Target, a plasmid stabilization system protein from Bacteria (possibly one domain of it): MGRKIVASEEFHKEFKELIERYVPKRRMNKLILKYETLIKILVDEGEKAITQPYFEKLKGTGDVELYSLRLEKKNPNIRIIFSFWKNHVVLLSAFLEKEVSDYDKAIDKAKKRSSNLHL
Binder, a nanobody, as it starts: QVQLVESGGGLVQAGGSLRLSCVVSGSNYSPSSAGWYRQAPGKQRELVAAIKYSGSTNYVDSVKGRFTISKDNAKKTVYLQMNSLKPEDTADYFCNLRPLVVPGEQVWGQGTQVTVSS

Here is the predicted structure of the unmutated complex.
């Protein structure tokens, strides 16, 4: 059976603002479809999905196991940080990756949001 | 949570017009798509019109040219303008939203009855 998706209001606002600001209108529907496809893979396969090229387990994240999803590779380079918790896929932060420090900032946000998630 | 509040249904004579409204209330819900469905007695629920995040639209053939779906993002409202109504348009009309962030979880309204008399 598939997993449930959990996302905070902060993630909802953050993801919406990111795609509206950086994704051209002509590519928006295709990007949303790709997002939905990747999320369905996570729902259906859970941690087994991490073997696919769109997903990556992050190193050095401390107490929290965090993963990254590549929504777009270039123009824009959009990533989502997420985790697994019980039978949930937990969406934690979304960002435009231009520099390594963008990743560090997104991980910090994800850790904070994760620490407040006890469903 | 997100709620859908529909209005605008009623009784109208053939050839008339109605405008359905679907107001989205609740948290920071941003739909990836919205649509109107209808269900006549004894029939399956069918898509009537849809509008995507980008603003692109599609319609079932039987309403093309007569119905127009639109949205007002500032008011978080989806509309269905129904012109040149026919008795076969008689049905319960339901607003539906697909969330941007949590795909696969659709939100439905309670429905509004449209009755077109000859």
């Amino acid at each position: 059976m598939g997993r449930k998706i959990v996302a905070s209001e902060e993630f909802h606002k953050e993801f919406k603002e990111l795609i509206e600001r950086y994704v051209p209108k002509r590519r928006m529907n295709k990007l949303i479809l790709k997002y939905e496809t990747l999320i369905k893979i996570l729902v259906d396969e859970g941690e087994k999905a991490i073997t696919q090229p769109y997903f990556e387990k992050l190193k050095g994240t401390g107490d929290v196991e965090l993963y990254s999803l590549r929504l777009e590779k270039k123009n824009p380079n959009i990533r989502i940080i997420f985790s697994f918790w019980k039978n949930h896929v937990v969406l934690l932060s979304a960002f435009l990756e231009k520099e390594v420090s963008d990743y560090d900032k997104a991980i910090d946000k994800a850790k904070k949001r994760s620490s407040n998630l006890h469903l | 949570q997100v709620q859908l509040v529909e209005s605008g249904g009623g009784l109208v004579q053939a050839g008339g017009s109605l405008r359905l409204s679907c107001v989205v209330s609740g948290s920071n819900y941003s739909p990836s798509s919205a649509g109107w469905y209808r269900q006549a007695p004894g029939k399956q629920r069918e898509l009537v019109a849809a509008i995507k995040y980008s603003g692109s639209t599609n319609y079932v053939d039987s309403v093309k040219g007569r119905f127009t779906i639109s949205k007002d993002n500032a008011k978080k409202t989806v509309y269905l303008q129904m012109n040149s109504l026919k008795p076969e348009d008689t049905a319960d009309y339901f607003c539906n939203l697909r969330p941007l962030v949590v795909p696969g979880e659709q939100v439905w309204g309670q429905g509004t009855q449209v009755t077109v008399s000859s």

Q: Where does the binder sit?
A: Mostly against target helices, with three binder loops. CDR1 lies near K16 and E36. CDR2 reaches I19, E20, M28, N29 and I32. CDR3 covers I5, F11, H12, F15, Y35 and I39. Residues are numbered sequentially along each chain. Every structure and every binding outcome described here is computed; nothing has been measured, and real binding is unknown.

Q: Is Y to E at position 53, together with S to N at position 56, an upgrade?
A: No, a large predicted downgrade, so the parent sequence stays. In CDR2, Y53 packs on the target's I19, E20, M28 and I32 and hydrogen-bonds to E20, while S56 hydrogen-bonds to N29. The model finds no dependable placement for the pair. Glutamate probably suffers from sitting near E20, which carries the same charge.

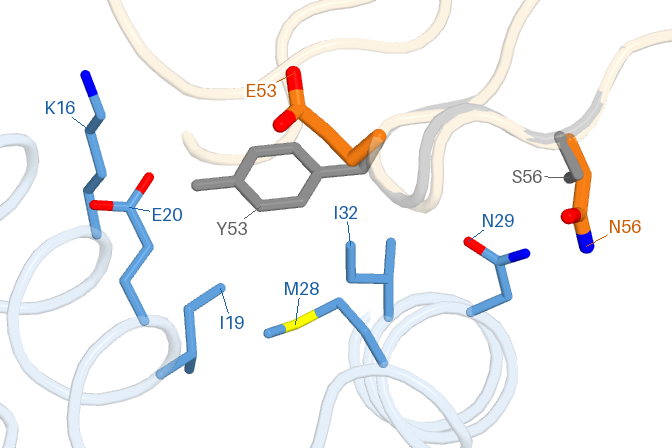
Y to E at position 53 and S to N at position 56, laid onto the parent pose, with the old side chains gray, the new ones orange and target residues K16, I19, E20, M28, N29 and I32 blue. Dashes in these pictures mark polar contacts in a single prediction; the discussion ignores those that don't recur across predictions.

Q: Up, down, or flat: predicted binding after Y to A at position 53 and V to L at position 102?
A: Down, by a wide margin, and the parent sequence is kept. Y53 covers I19, M28 and I32; V102, in CDR3, packs on the target's I5. No trustworthy pose emerges for the variant. Alanine is likely too small to replace tyrosine's contacts, though the leucine could share the blame.

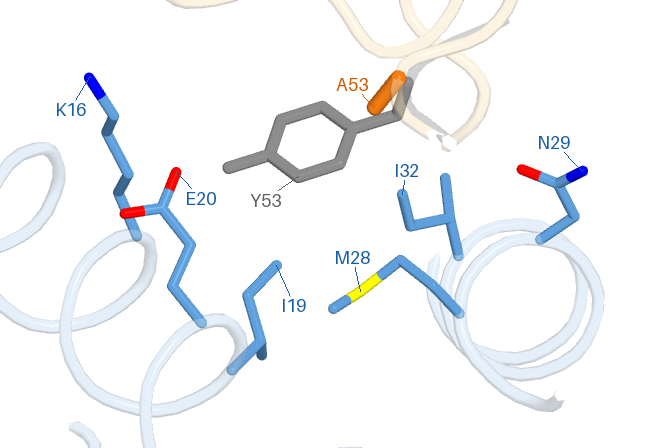
Y to A at position 53, laid onto the parent pose, near target residues K16, I19, E20, M28, N29 and I32.

Q: I'd be much obliged if you could tell me whether Y to N at position 53, with S to G at position 54, improves the predicted affinity of this binder for the target.
A: No, predicted affinity drops a long way, and the parent sequence is unchanged. Both residues are in CDR2: Y53 packs on I19, E20, M28 and I32, and S54 hydrogen-bonds to N29. The new contacts can't be read with confidence. Asparagine offers less greasy surface than tyrosine, and glycine has no side chain to bond with N29, so either may contribute.

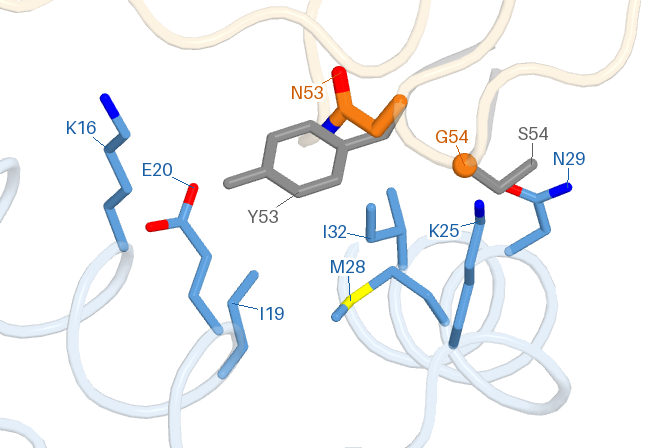
Y to N at position 53 and S to G at position 54, laid onto the parent pose, near target residues K16, I19, E20, K25, M28, N29 and I32.

Q: If the variant with S to Y at position 30 and P to N at position 103 were made, would it be expected to lose grip on the target?
A: Yes, its grip is predicted to loosen greatly; the parent sequence remains. S30 in CDR1 packs on K16, and P103 in CDR3 packs on I5, Y35, E36 and I39. The variant's pose is unreliable. Polar asparagine is probably a poor substitute for proline beside I5 and I39, but the larger tyrosine is not ruled out as a cause.

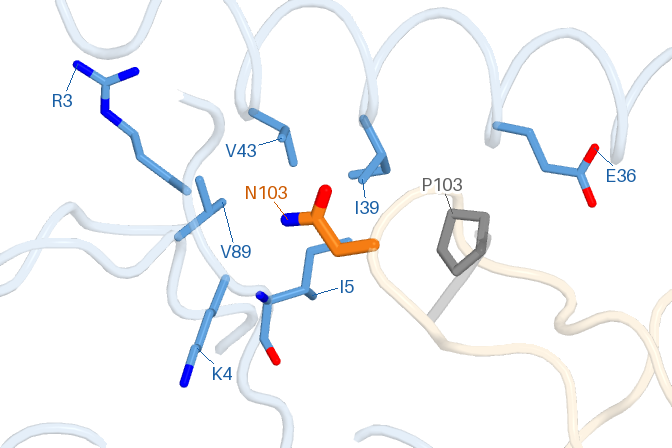
P to N at position 103, laid onto the parent pose, near target residues R3, K4, I5, E36, I39, V43 and V89.

Q: Is S to G at position 30, with S to N at position 54, an upgrade?
A: No, a predicted downgrade, and the parent sequence holds. S30 packs on K16 and S54 hydrogen-bonds to N29; neither replacement has a contact the model is sure of. Glycine removes the side chain that meets K16, a plausible loss, but the two substitutions are not separated.

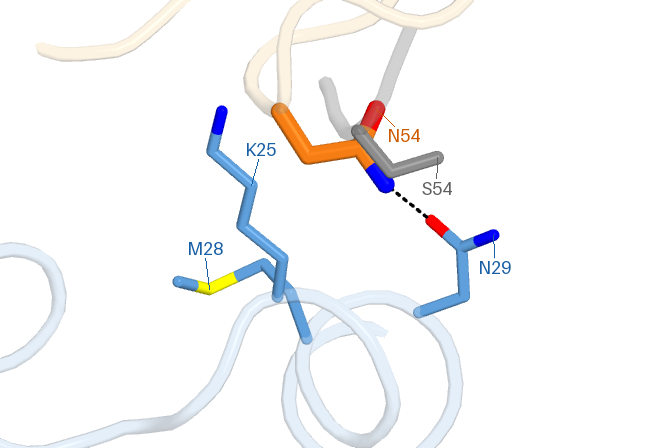
S to N at position 54, near target residues K25, M28 and N29.

Q: Up, down, or flat: predicted binding after S to W at position 30 and V to W at position 102?
A: Down, and sharply, so the parent sequence carries on. S30 rests on K16 and V102 on I5. The model cannot place the doubly changed binder securely. Two small side chains become very large ones, and crowding is a reasonable suspicion at either site.

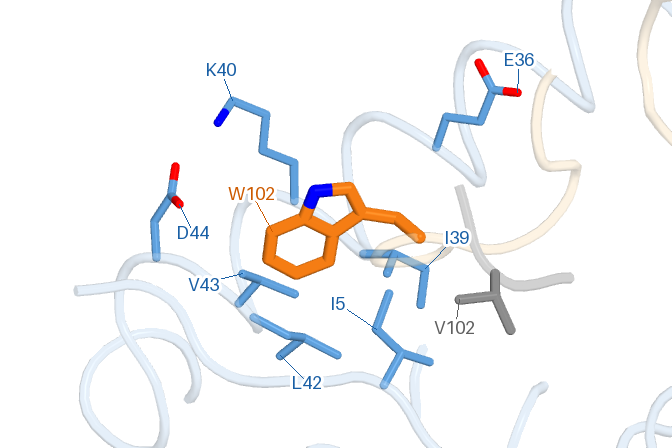
V to W at position 102, laid onto the parent pose, near target residues I5, E36, I39, K40, L42, V43 and D44.

Q: I'd be much obliged if you could tell me whether N to T at position 28, with S to D at position 54, improves the predicted affinity of this binder for the target.
A: Yes, predicted affinity improves, and this pair becomes the parent sequence. In CDR1, N28 only grazes E9, H12 and K13, whereas T28 packs on E9 and H12. In CDR2, D54 keeps the hydrogen bond to N29 and adds packing on N29 and K25. Aspartate's negative charge should suit K25, but this round can't say which substitution helps.

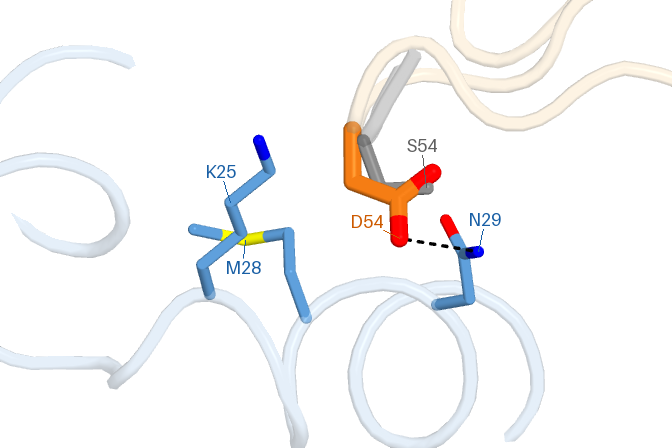
S to D at position 54, near target residues K25, M28 and N29.

Q: If the variant with S to M at position 27 and P to L at position 103 were made, would it be expected to lose grip on the target?
A: Yes, its grip is predicted to loosen greatly, and the parent sequence is retained. S27 in CDR1 makes only a faint contact with E9, while P103 packs on Y35, E36 and I39. The variant's contacts are uncertain. Leucine is greasy too, so loss of hydrophobic character doesn't explain the fall; its different shape might.

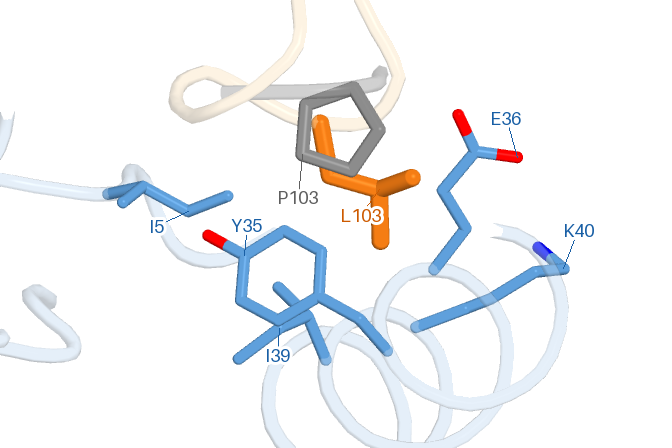
P to L at position 103, near target residues I5, Y35, E36, I39 and K40.

Q: Is V to I at position 101, with P to K at position 103, an upgrade?
A: No, a large predicted downgrade; the parent sequence stands. V101 in CDR3 packs on F11 and H12, and its backbone hydrogen-bonds to Y35. P103 packs on Y35, E36 and I39. No firm pose survives the change. Lysine's charge probably fits poorly beside I39, even with E36 nearby, and isoleucine's added bulk may matter as well.

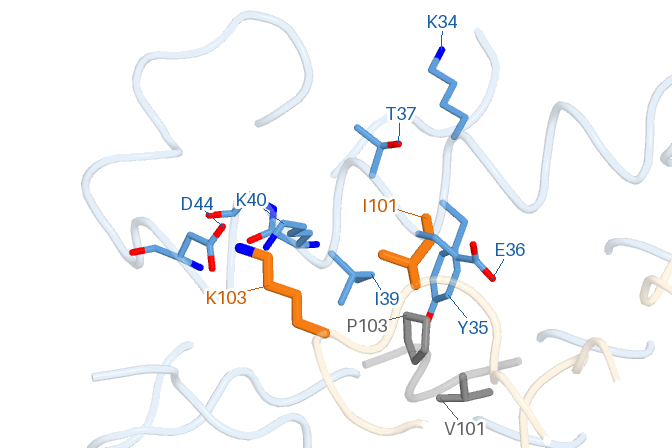
V to I at position 101 and P to K at position 103, laid onto the parent pose, near target residues K34, Y35, E36, T37, I39, K40, I41 and D44.

Q: Up, down, or flat: predicted binding after S to L at position 30?
A: Down, so the parent sequence is not replaced. L30 packs on K16 more firmly than S30 does, yet contacts elsewhere disappear: K52 with N29, D54 with K25, and L100 with I19. As the only substitution, leucine is responsible here; its extra size may disturb the fit of the other loops.

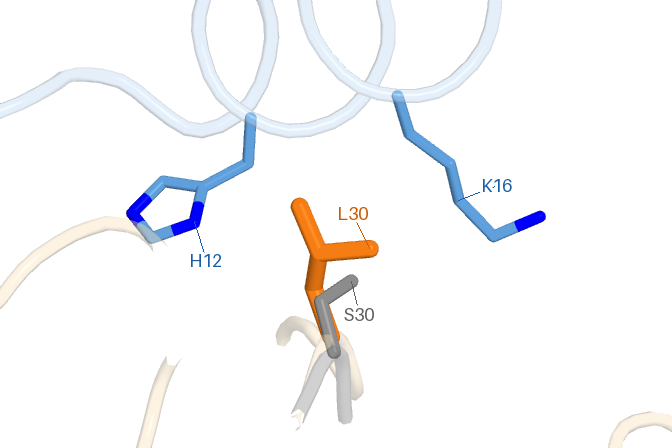
S to L at position 30, near target residues H12 and K16.

Q: I'd be much obliged if you could tell me whether Y to L at position 53, with P to Q at position 99, improves the predicted affinity of this binder for the target.
A: Yes, predicted affinity improves, and both substitutions enter the parent sequence. L53 gives up the hydrogen bond to E20 and the packing on M28, but holds I19, E20 and I32 and adds K16. Position 99, in CDR3, has no steady target contact before or after. S30 gains packing and a hydrogen bond to H12, while S32 loses its bond to E36. Leucine's greasy side chain plausibly suits I19 and I32, though glutamine's share is unknown.

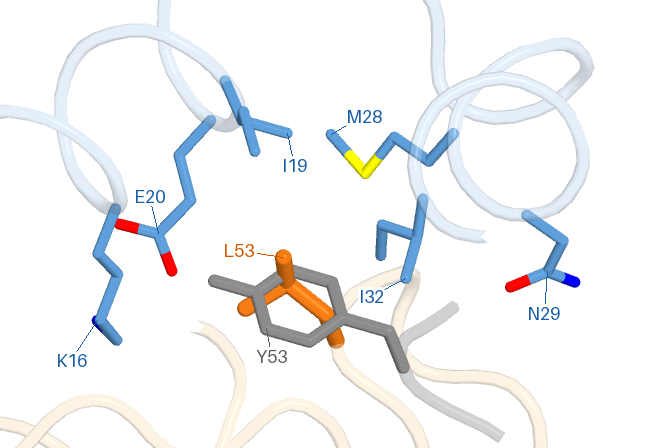
Y to L at position 53, near target residues K16, I19, E20, M28, N29 and I32.

Q: If the variant with D to S at position 54 were made, would it be expected to lose grip on the target?
A: No, its grip is predicted to tighten, and serine returns to the parent sequence. S54 drops the contact with K25 but keeps M28 and the hydrogen bond to N29. Nearby, L53 now packs on M28 and S56 hydrogen-bonds to N29. The smaller, uncharged side chain may let these neighbors settle better, and that seems to outweigh an attraction to K25.

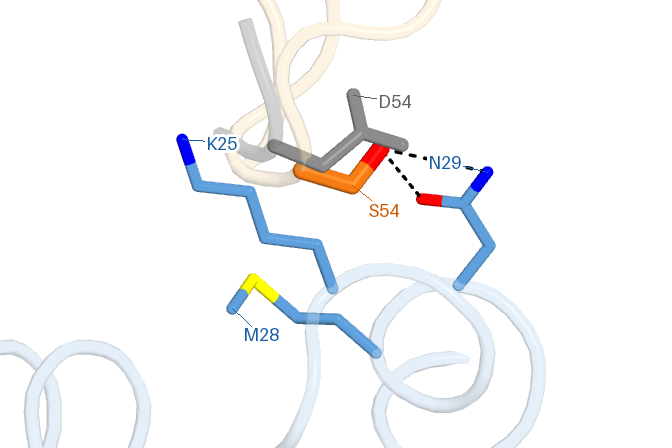
D to S at position 54, near target residues K25, M28 and N29.

Q: Is S to F at position 32, with L to M at position 53, an upgrade?
A: No, a large predicted downgrade, and the parent sequence remains in place. S32 in CDR1 lightly touches I32 and E36; L53 packs on K16, E20, M28 and I32. The variant yields no clear interface. Methionine is also hydrophobic, so the bulk of phenylalanine is one suspect, but the round doesn't settle it.

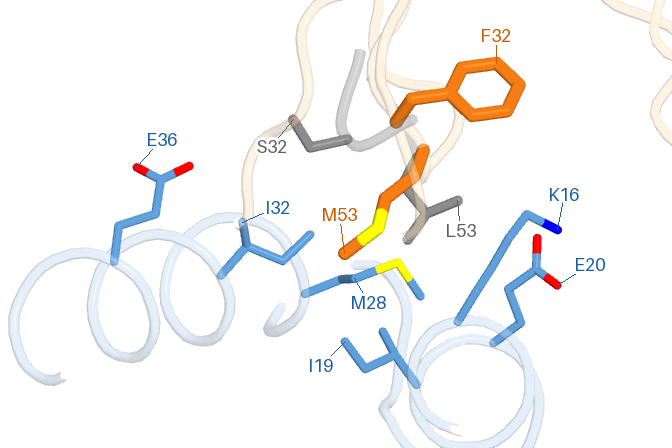
L to M at position 53 and S to F at position 32, laid onto the parent pose, near target residues K16, I19, E20, M28, I32 and E36.

Q: Up, down, or flat: predicted binding after L to K at position 53 and S to E at position 54?
A: Down, and heavily, leaving the parent sequence as it is. L53 packs on K16, E20, M28 and I32, and S54 sits on M28 and hydrogen-bonds to N29. The modelled pose can't be relied on. Lysine brings a positive charge close to K16 and to greasy M28 and I32, a likely handicap, with glutamate's effect unseparated.

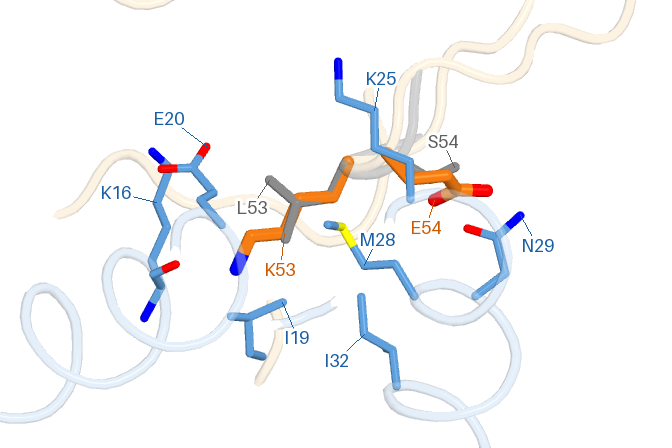
L to K at position 53 and S to E at position 54, laid onto the parent pose, near target residues K16, I19, E20, K25, M28, N29 and I32.

Q: I'd be much obliged if you could tell me whether T to R at position 28, with Q to Y at position 99, improves the predicted affinity of this binder for the target.
A: No, predicted affinity drops steeply, and the parent sequence persists. T28 packs on E9, and Q99 has no steady contact. Arginine's charge might be expected to suit E9, yet K13 is also close and could repel it. With the pose in doubt, neither substitution can be singled out.

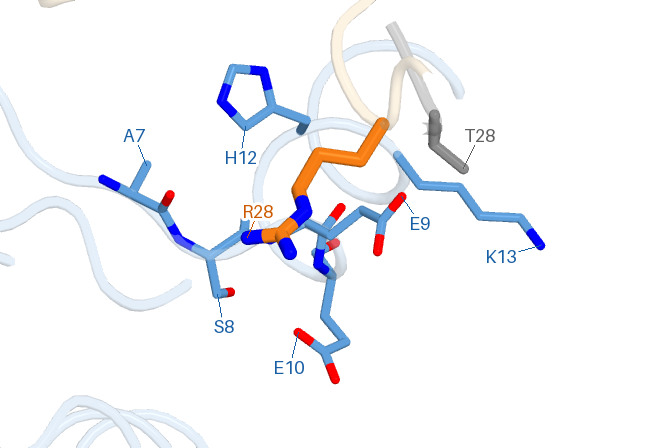
T to R at position 28, laid onto the parent pose, near target residues A7, S8, E9, E10, H12 and K13.

Q: If the variant with T to I at position 28 and L to F at position 100 were made, would it be expected to lose grip on the target?
A: Yes, its grip is predicted to loosen greatly, so the parent sequence is untouched. I28 trades E9 for H12. In CDR3, F100 keeps F15, K16 and I32 but loses I19, and S30 loses K16. K52 does gain N29. Phenylalanine's flat ring may fit less well than leucine beside I19, but the listed contacts hardly account for so large a fall.

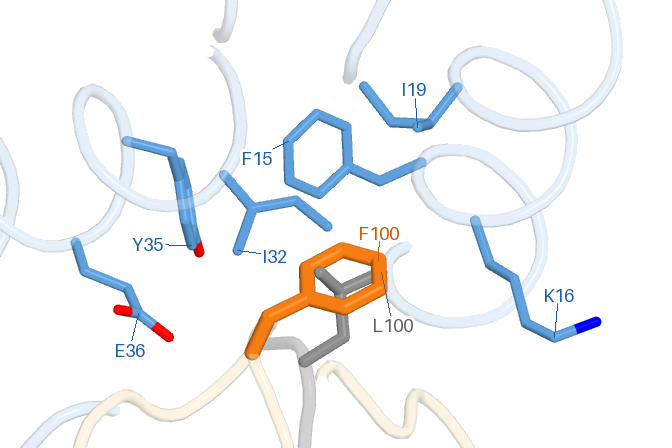
L to F at position 100, near target residues F15, K16, I19, I32, Y35 and E36.

Q: Is K to H at position 52 an upgrade?
A: No, a predicted downgrade, and the parent sequence is preserved. K52 in CDR2 brushes N29; H52 has no steady contact, and T28 also loses its packing on E9. Histidine is shorter than lysine, which may explain the lost touch. This substitution is alone, so the fall belongs to it.

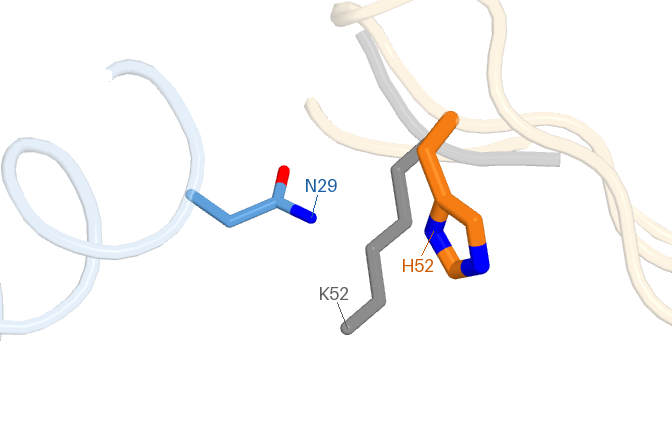
K to H at position 52, near target residue N29.

Q: Up, down, or flat: predicted binding after S to D at position 32 and V to A at position 101?
A: Down, by a large amount, and the parent sequence continues. D32 forms a salt bridge with K16, and A101 retains packing on F11 and H12 plus the backbone hydrogen bond to Y35. S30 now hydrogen-bonds to K16, but L100 loses I19. These contacts don't explain the size of the fall; alanine's smaller greasy surface may be part of it.

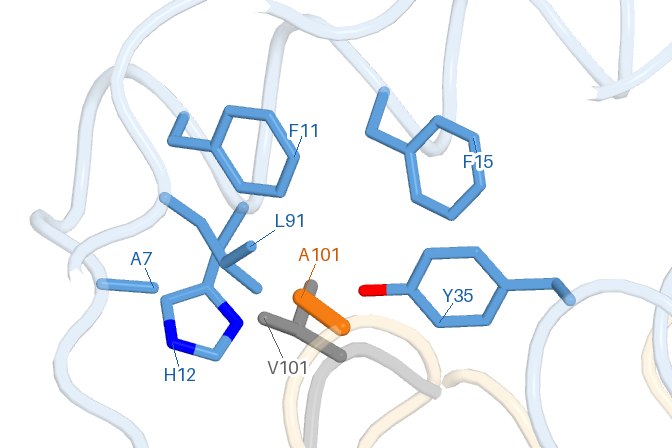
V to A at position 101, near target residues A7, F11, H12, F15, Y35 and L91.

Q: I'd be much obliged if you could tell me whether Y to F at position 29, with S to I at position 30, improves the predicted affinity of this binder for the target.
A: Yes, predicted affinity improves, and the pair joins the parent sequence. Position 29, in CDR1, has no steady target contact with either residue. S30 packs on H12 and K16; I30 keeps both and adds K13. Isoleucine's larger side chain probably covers more surface, though phenylalanine's part is not isolated.

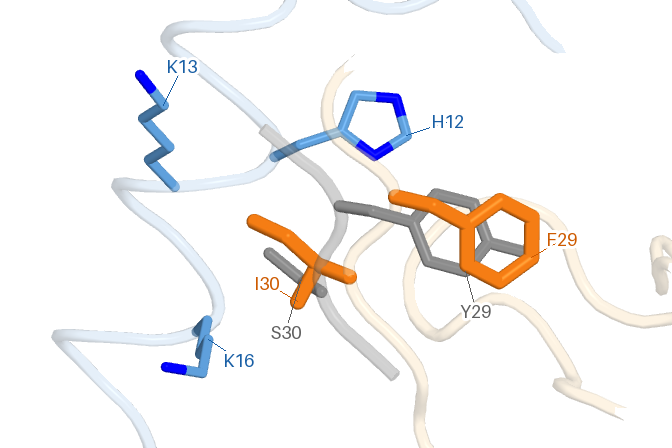
S to I at position 30 and Y to F at position 29, near target residues H12, K13 and K16.

Q: Which sequence is the overall best?
A: The one from that last round, predicted to bind far better than the start. It differs by T28, F29, I30, L53 and Q99; position 54 is serine again.
Final binder: QVQLVESGGGLVQAGGSLRLSCVVSGSTFIPSSAGWYRQAPGKQRELVAAIKLSGSTNYVDSVKGRFTISKDNAKKTVYLQMNSLKPEDTADYFCNLRQLVVPGEQVWGQGTQVTVSS

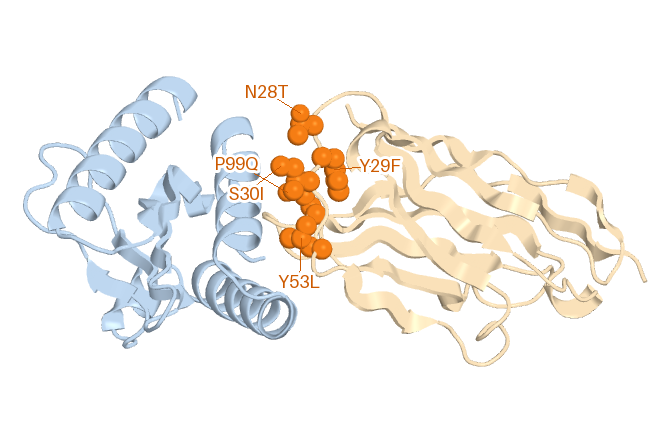
The whole final complex, with the target pale blue, the binder pale orange and the side chains that differ from the start as orange spheres.

Q: What does this target want from a binder?
A: The predictions favor a greasy core flanked by small polar contacts. At position 53, leucine suits the patch of K16, E20, M28 and I32; E, A, N, K and M all fall in losing pairs, so charge or lost size looks risky there, if not proven. In CDR3, keep L100, V101, V102 and P103 over F15, F11, I5 and I39: every replacement tried there loses, though always with a partner.

Position 54 favors small, polar serine by N29, and it beats aspartate in a direct comparison. S56 also bonds to N29, and K52 is better than histidine. In CDR1, T28 and I30 appear in winning pairs, but leucine alone at position 30 loses in an earlier parent sequence, so greasiness there is no guarantee. Avoid judging by contacts alone: a new salt bridge at position 32 accompanies a large predicted loss.